# Fitting a helical minibinder to a Streptomyces SRPBCC protein

The site on this SRPBCC family protein, from an unclassified Streptomyces, posed a problem of shape and polarity. Aromatic and aliphatic side chains from its strands and helices formed a greasy surface, interrupted by a glutamate and bordered by basic residues and exposed backbone. A binder had to cover the nonpolar parts without stranding the polar ones. All structures and binding outcomes here came from computation, not experiment.

Target sequence: MARQLRPVELEFVDNAPIRLVFSAQVTAVPSAVYAALAEDVEGLPDWFTAVTAARSTDGGAGREVRLKGGTVFTERILAKEPDSRYAYRIEQTNAPGLRALLEEWRITATPTGSRIRWTFAADGPAPLRLALRLGRAGLGRAFRDAVRNLDRRLAGSGTP

Starting 66-residue minibinder: DDEEDEDEELDYLKNDLFGAIGIVVYLMGGGDDVHDLAEEAKEAIENAEDEKEAIAAFEKFVSAFQ

A model of the two together, with the target as the first chain:
């Protein structure tokens, strides 16, 4: 059953009770990474494999993201800074216990491509906080695998 | 005038544990092995008779990803 979450703003990325930051290097340039995140929303399942379907809503002001296992996130886009920053909060979800969630992607140019930083900022129950503390190394490996999938996809998607 | 309070507290804990498992599966990329472990953990948590059993099942799940 979908619930309305607390409508947090961008500053939550810095003050959330639960906060994970993941970082990885890719060979794709910042514009390609940004386009995959902010423009090719329906392509999300092709590289972020927890996602089974994603679509842009409200003319680009929102997204709907469906996950393996049946979780749905209804999202409001809070930042669209080309080639640099894409951030959204979850407005509604059927995920039990979650009270607030904001995710931020930052992209910076590097000599060999881009560095991607993904911040997961949340408010939720103590078991969630414990799981994220204990599993941090495994979560970091999973993030790097997803980013590797993205980089492979972007290397294969040239214009004819 | 009954013992429903203990059952309600356990049900609230189970709900929080299910939610936490779902977020971990999301952050782990949703692979079949993490999904299978999550379903095993949810089943064990659903069958738990007290908070200690439920938490132990949850910790077993989390430890698989350290």
């Amino acid at each position: 059953m979908a619930r309305q979450l607390r409508p947090v703003e961008l500053e939550f990325v810095d003050n959330a009770p639960i906060r994970l930051v993941f970082s990885a290097q890719v060979t794709a340039v910042p514009s390609a990474v940004y386009a995959a995140l902010a423009e090719d929303v329906e392509g999300l399942p092709d590289w972020f494999t927890a996602v089974t379907a994603a679509r842009s809503t409200d003319g680009g002001a929102g997204r709907e993201v469906r996950l393996k296992g049946g979780t749905v996130f209804t999202e409001r886009i809070l930042a669209k800074e080309p080639d640099s920053r894409y951030a959204y909060r979850i407005e509604q979800t059927n995920a039990p216990g979650l009270r607030a969630l904001l995710e931020e992607w930052r992209i910076t140019a590097t000599p060999t491509g881009s560095r991607i930083r993904w911040t997961f900022a949340a408010d939720g129950p103590a078991p969630l906080r414990l799981a994220l503390r204990l599993g941090r190394a495994g979560l970091g490996r999973a993030f790097r695998d997803a980013v590797r999938n993205l980089d492979r996809r972007l290397a294969g998607s040239g214009t004819p | 005038d009954d013992e429903e309070d203990e059952d309600e507290e356990l049900d609230y804990l189970k709900n929080d544990l299910f939610g936490a498992i779902g977020i971990v599966v999301y952050l782990m990329g949703g692979g079949d092995d993490v999904h299978d472990l999550a379903e095993e953990a949810k089943e064990a948590i659903e069958n738990a008779e007290d908070e200690k059993e439920a938490i132990a099942a949850f910790e077993k799940f989390v430890s698989a990803f350290q």

Each round altered the best design so far, called the parent, and was compared with it. Every change was in the binder.

## Contacts across the three helices

Round 1 made His35Leu in helix 2, where histidine had no consistent contact with the target. The change was predicted to be beneficial and was carried forward. Leucine lay against target Lys68, probably using the hydrocarbon stretch of that side chain as a small nonpolar surface.

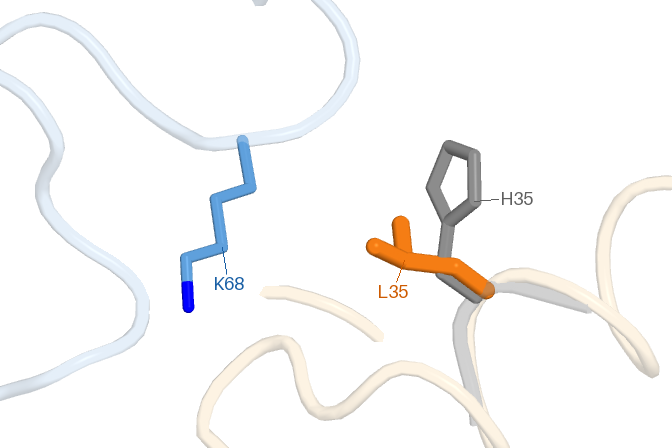
His35Leu beside target Lys68, with the old side chain gray, the new one orange and target residues blue. Each close-up shows one of several predicted models, with close polar atoms joined by dashes; a bond that most other predictions lack is treated as absent in the text.

Round 2 tried Leu27Phe in helix 1, where leucine nestled among target Trp118, Phe120, Leu132 and Leu139. This was predicted to be severely damaging. The ring kept all but Leu132, while binder Gly30 and Phe65 lost backbone hydrogen bonds to target Lys68 and Gly138. The larger, flatter side chain may have shifted the binder in its seat.

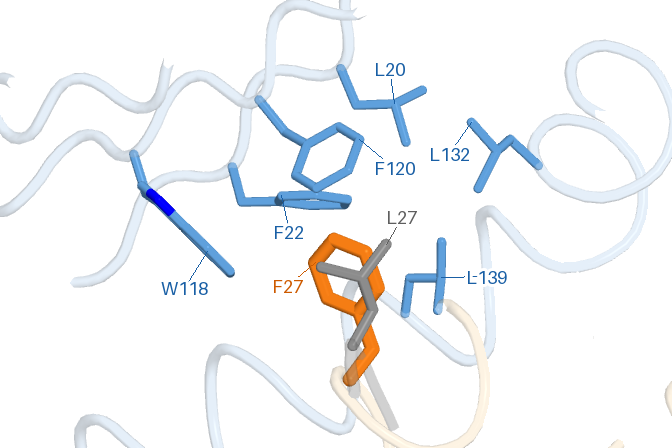
Leu27Phe near target Trp118, Phe120, Leu132 and Leu139.

In round 3, Phe58Tyr added a hydroxyl to a helix 3 ring resting on target Pro127 and Ala131. It was predicted to destabilize the complex greatly. Tyrosine hydrogen-bonded to the Ala131 backbone, but it left Pro127, as did binder Leu17 and Ala20. The new bond apparently came at the expense of the surrounding packing.

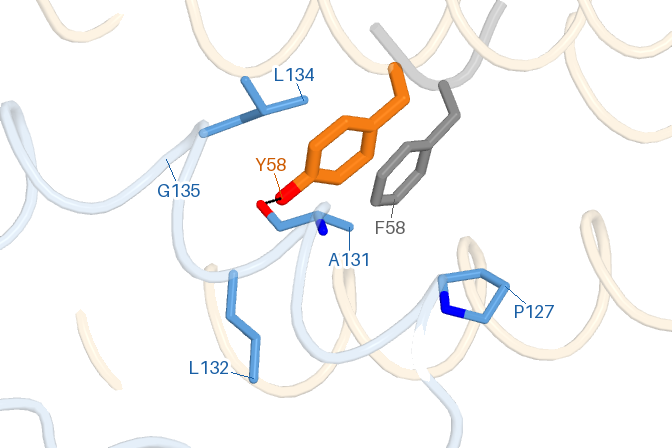
Phe58Tyr with target Pro127 and Ala131.

Round 4 combined Asn15Tyr, Glu59Ile and Val62Ala. Asparagine had touched target Pro96, glutamate had grazed Leu130, and valine had met Ala131 and Leu134. The set was predicted to be advantageous and became the parent. Tyrosine covered target Pro96 and Gly97 and hydrogen-bonded to Arg3, isoleucine packed against Leu130, and alanine retained valine's partners. Both the longer reach and the swap of a charge for hydrocarbon could have helped, but no single change could be credited.

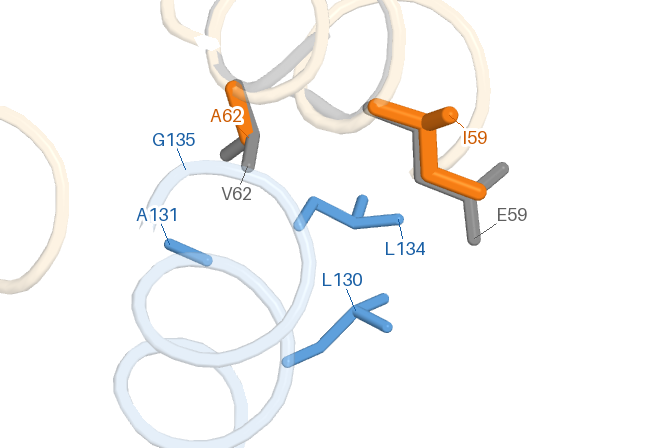
Val62Ala and Glu59Ile facing target Leu130, Ala131 and Leu134.

## Along helix 1

Round 5 made Tyr26Trp. Tyrosine had been surrounded by target Phe48, Leu67, Phe73, Trp118 and Phe120, and had hydrogen-bonded to Glu103. The substitution was predicted to be deleterious. Tryptophan reached target Leu101 but gave up Phe48 and the hydrogen bond, suggesting that this aromatic pocket also needed a well-placed donor for its glutamate.

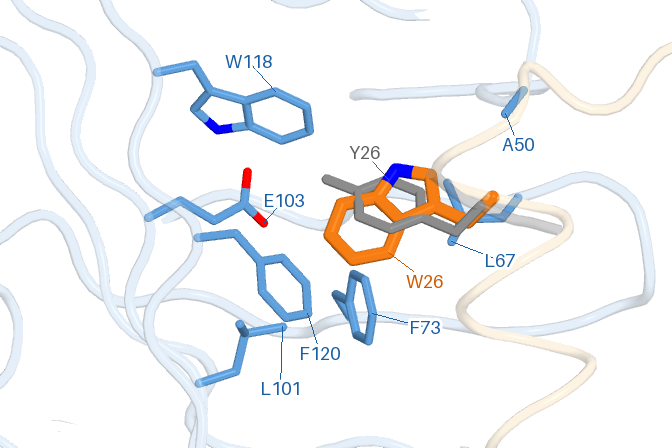
Tyr26Trp among target Leu67, Phe73, Leu101, Glu103, Trp118 and Phe120.

Met28Ala, in round 6, shortened a side chain spanning target Gly138, Leu139 and Ala142. It was predicted to destabilize the complex. Alanine only skimmed Leu139 and Ala142, and probably left that stretch of helix poorly covered with nothing to compensate.

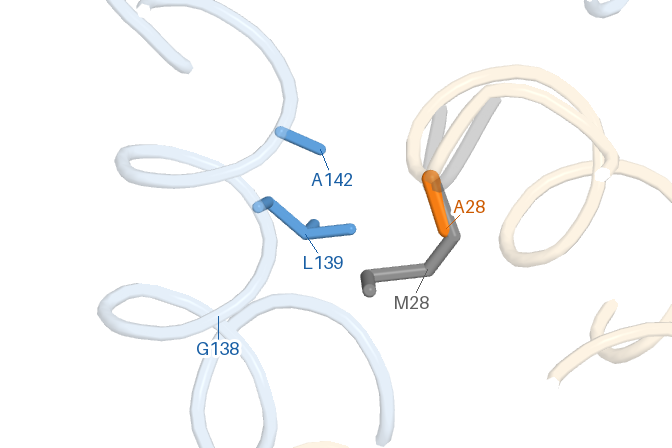
Met28Ala opposite target Gly138, Leu139 and Ala142.

Round 7 brought together Tyr15Gln, Leu27Phe and Ile59Leu. Tyrosine had engaged target Arg3, Pro96 and Gly97, leucine had met Trp118, Phe120 and Leu139, and isoleucine had touched Leu130. The combination was predicted to be highly damaging, and no reliable binding arrangement emerged. Leu27Phe had fared badly alone and might have been sufficient, so little could be learned about its companions.

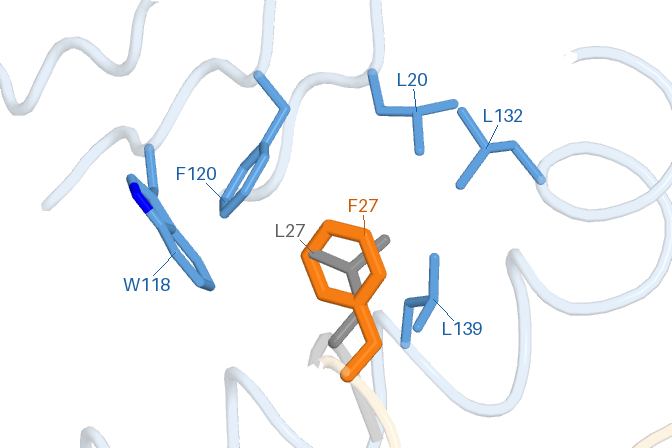
Leu27Phe near target Trp118, Phe120 and Leu139.

Round 8 introduced Gly19His where glycine just brushed target Pro96. This was predicted to be strongly deleterious, and the binder could not be placed with confidence. Glycine's faint contact did not explain so large an effect, though there may have been no room for a ring.

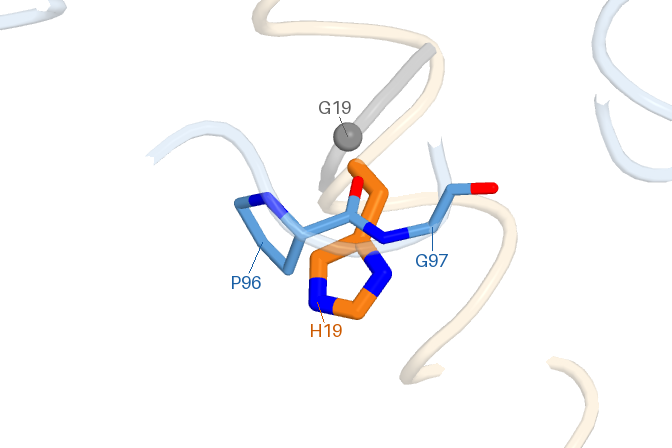
Gly19His beside target Pro96 and Gly97.

In round 9, Leu17Gly removed a side chain that leaned on target Pro127. A large destabilization of the complex was predicted. Glycine scarcely reached the proline, and binder Tyr15 lost its hydrogen bond to target Arg3. Lost packing and glycine's tendency to loosen helices were both plausible causes.

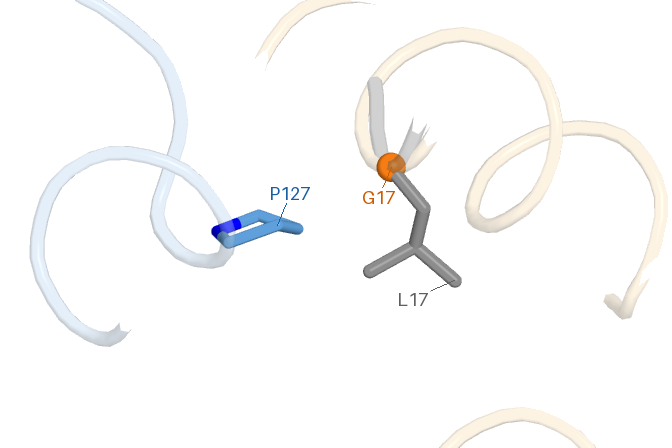
Leu17Gly next to target Pro127.

Round 10 put Leu17Val at the same contact with target Pro127. It was predicted to be neutral, so the parent kept leucine. Valine still packed against the proline, implying that a smaller aliphatic group sufficed.

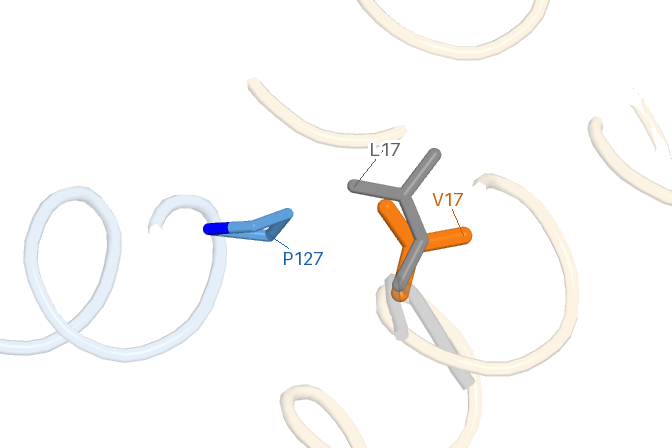
Leu17Val next to target Pro127.

Round 11 tested Met28Glu, replacing the methionine that lay across target Gly138, Leu139 and Ala142. This was predicted to be tolerated, without gain, and was not kept. Glutamate touched Leu139 and hydrogen-bonded to the backbone of target Gly140 and Arg141. Binder Leu27 gained backbone bonds to target Arg141 and Ala142, while binder Gly29 lost those to target Thr49 and Ala50. The gains and losses seemed to cancel, a trade that alanine had not offered.

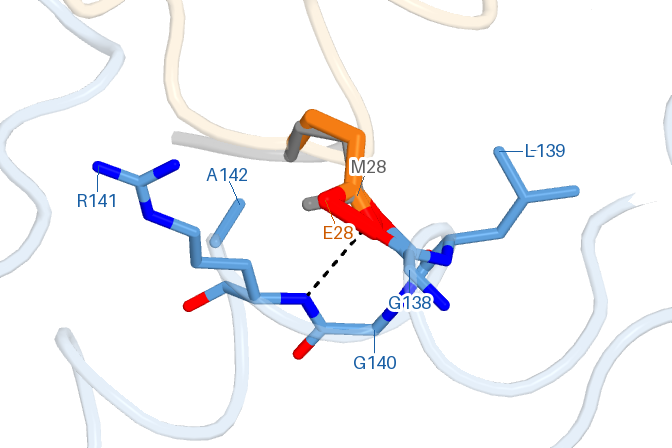
Met28Glu with target Leu139, Gly140, Arg141 and Ala142.

## Helix 3 and the margins of the interface

Round 12 made Phe58Leu, at the ring that sat on target Pro127 and Ala131. The change was predicted to stabilize the complex and was carried forward. Leucine kept both partners. Binder Val24 now reached target Ala131, Ile59 reached target Leu134, and the backbone of Phe65 hydrogen-bonded to target Arg141, although binder Leu35 left target Lys68. Less bulk probably let the helices settle closer, consistent with tyrosine's poor showing here.

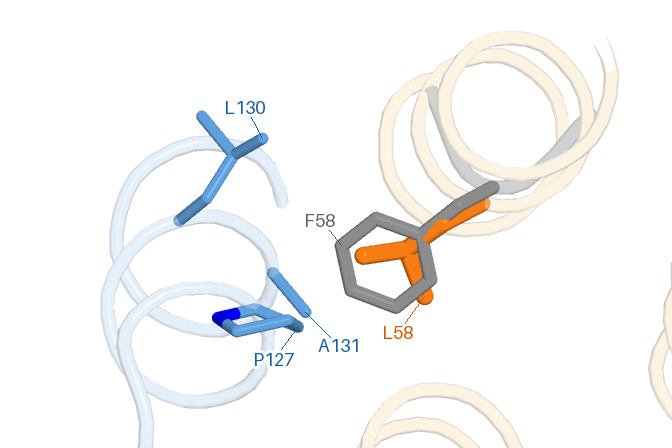
Phe58Leu against target Pro127, Leu130 and Ala131.

Leu13Phe, in round 13, enlarged a helix 1 residue that hardly touched target Pro127. Its effect was predicted to be neutral, and leucine stayed. The ring made equally little contact, probably because the position was too peripheral to use extra surface.

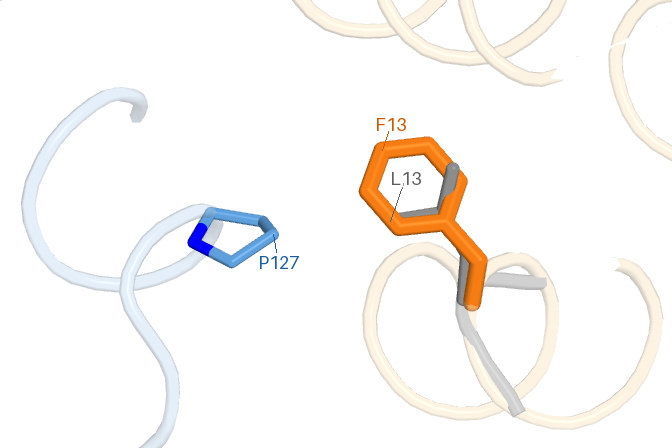
Leu13Phe near target Pro127.

Round 14 placed Gly30Lys in the loop after helix 1, where glycine's backbone hydrogen-bonded to target Lys68. It was predicted to be damaging. The new lysine touched target Thr49 and Lys68 and made a backbone bond to Thr49, but the original bond vanished, along with those from binder Gly29 to target Thr49 and Ala50. The turn may have needed glycine's flexibility, and adjacent positive charges could have added a penalty.

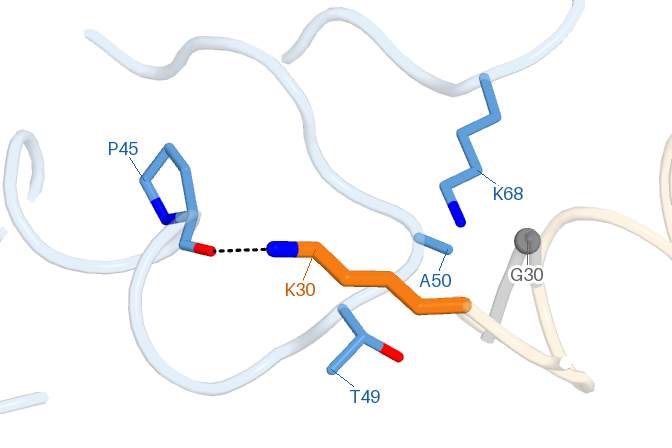
Gly30Lys beside target Thr49, Ala50 and Lys68.

Round 15 tried Leu17Ile, again at the leucine resting on target Pro127. It was predicted to be tolerated, with no advantage, and the parent stood. Like valine, isoleucine preserved the contact, so having an aliphatic side chain seemed to matter more than its branching.

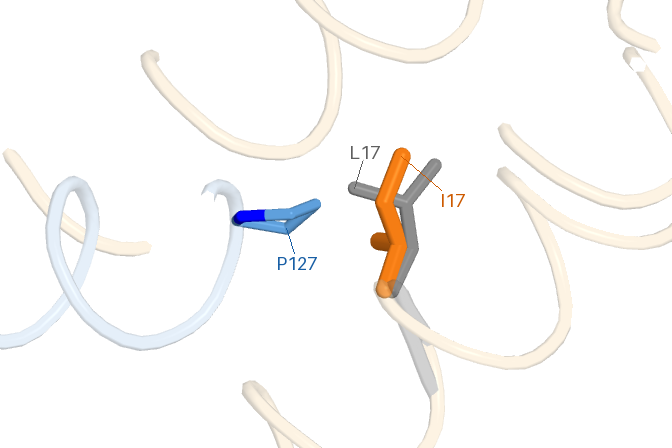
Leu17Ile next to target Pro127.

In round 16, Ser63Lys replaced a helix 3 serine that only grazed target Leu134. The change was predicted to be neutral and was not adopted. Lysine found no lasting partner, presumably because it faced solvent.

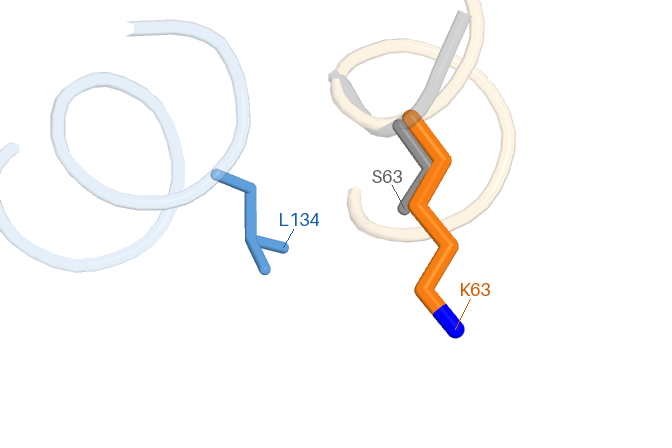
Ser63Lys near target Leu134.

Round 17 combined Met28Gln, Leu58Met and Ile59Arg. Methionine had covered target Gly138, Leu139 and Ala142, leucine had covered Pro127 and Ala131, and isoleucine had covered Leu130 and Leu134. Together the changes were predicted to be deleterious. Glutamine hydrogen-bonded to the Gly138 backbone, and binder Asp33 gained a salt bridge to target Arg141. However, the three new residues packed only against Gly138, Ala131 and Leu134, respectively, and binder Gly29 lost its backbone bonds. These losses likely outweighed the polar gains, though the cost could not be assigned to one change.

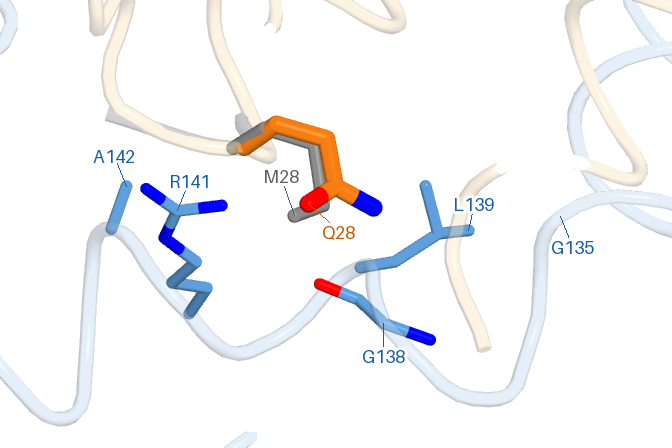
Met28Gln with target Gly138, Leu139, Arg141 and Ala142.

Round 18 made Ser63Asn, Phe65Asp and Gln66Trp. Serine had skimmed target Leu134, phenylalanine's backbone had hydrogen-bonded to Gly138 and Arg141, and glutamine's backbone to Arg141. The set was predicted to destabilize the complex. Asparagine and tryptophan kept their predecessors' contacts, whereas aspartate had no stable partner. Phe65Asp was therefore a suspect, perhaps through fraying of the helix end, but it was not tested alone.

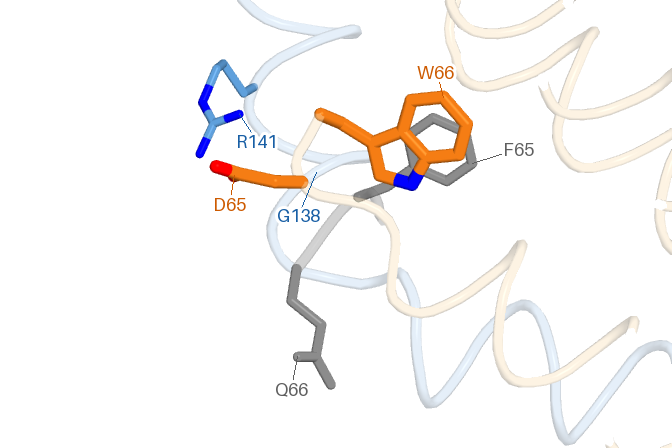
Gln66Trp and Phe65Asp near target Gly138 and Arg141, with the old binder laid onto the new pose.

Round 19 joined Ala20Phe, Ala62Gln and Phe65Met. Binder Ala20 had fitted against target Pro127 and Leu128, Ala62 against Ala131 and Leu134, and Phe65 had made backbone bonds to Gly138 and Arg141. This was predicted to be severely deleterious, and no trustworthy model of the complex resulted. Crowding where the alanines had sat was a reasonable guess, but the changes could not be separated.

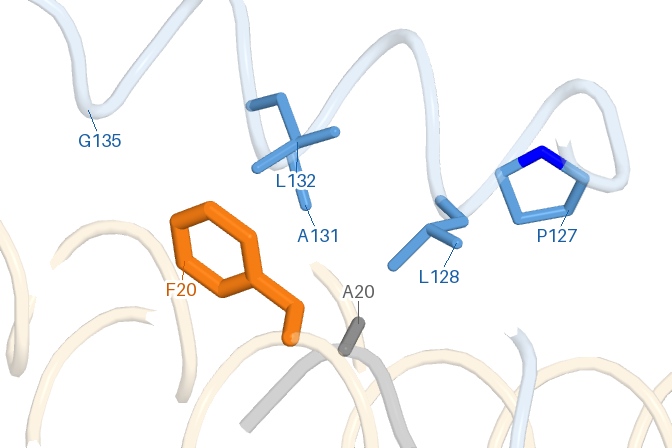
Ala20Phe near target Pro127, Leu128 and Ala131.

## The whole interface

The best design came from round 12 and carried Asn15Tyr, His35Leu, Phe58Leu, Glu59Ile and Val62Ala. It was predicted to bind far better than the starting design, with a confidently modelled interface.

Final sequence: DDEEDEDEELDYLKYDLFGAIGIVVYLMGGGDDVLDLAEEAKEAIENAEDEKEAIAALIKFASAFQ

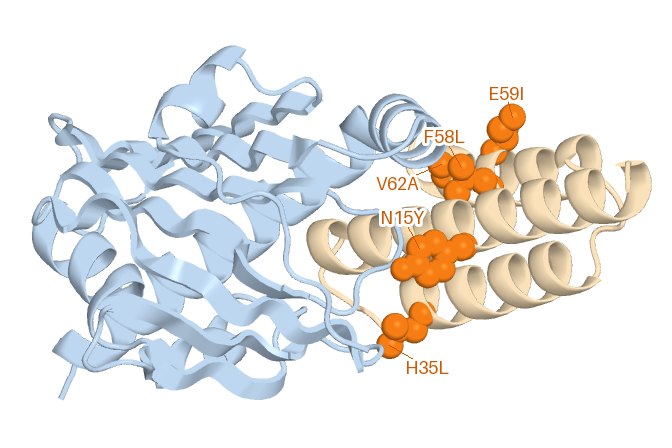
The final complex, with the target pale blue, the binder pale orange and side chains that differ from the start as orange spheres.

The predictions favored an interface built around binder helix 1. Tyr26 filled the aromatic pocket while hydrogen-bonding to target Glu103, and Leu27 fitted beside target Trp118 and Phe120. Binder position 17 needed an aliphatic group on target Pro127, with leucine, valine and isoleucine all serving. Position 28 suited methionine, or glutamate with compensating hydrogen bonds. Glycine was preferred at 19 and at 30, in the loop that bonded to the target's Thr49, Ala50 and Lys68.

On binder helix 3, the predictions favored leucine over an aromatic ring at 58. Ile59 and Ala62 on that helix, and Tyr15 on helix 1, were supported only as a group. Leu35 was predicted to help, although its contact did not persist, while the changes at 13 and 63 tested alone made little difference.

The predictions argued against larger rings at binder positions 26, 27 and 58, against shrinking 17 to glycine or 28 to alanine, and against new polar contacts gained at the cost of close nonpolar packing or the loop's backbone hydrogen bonds.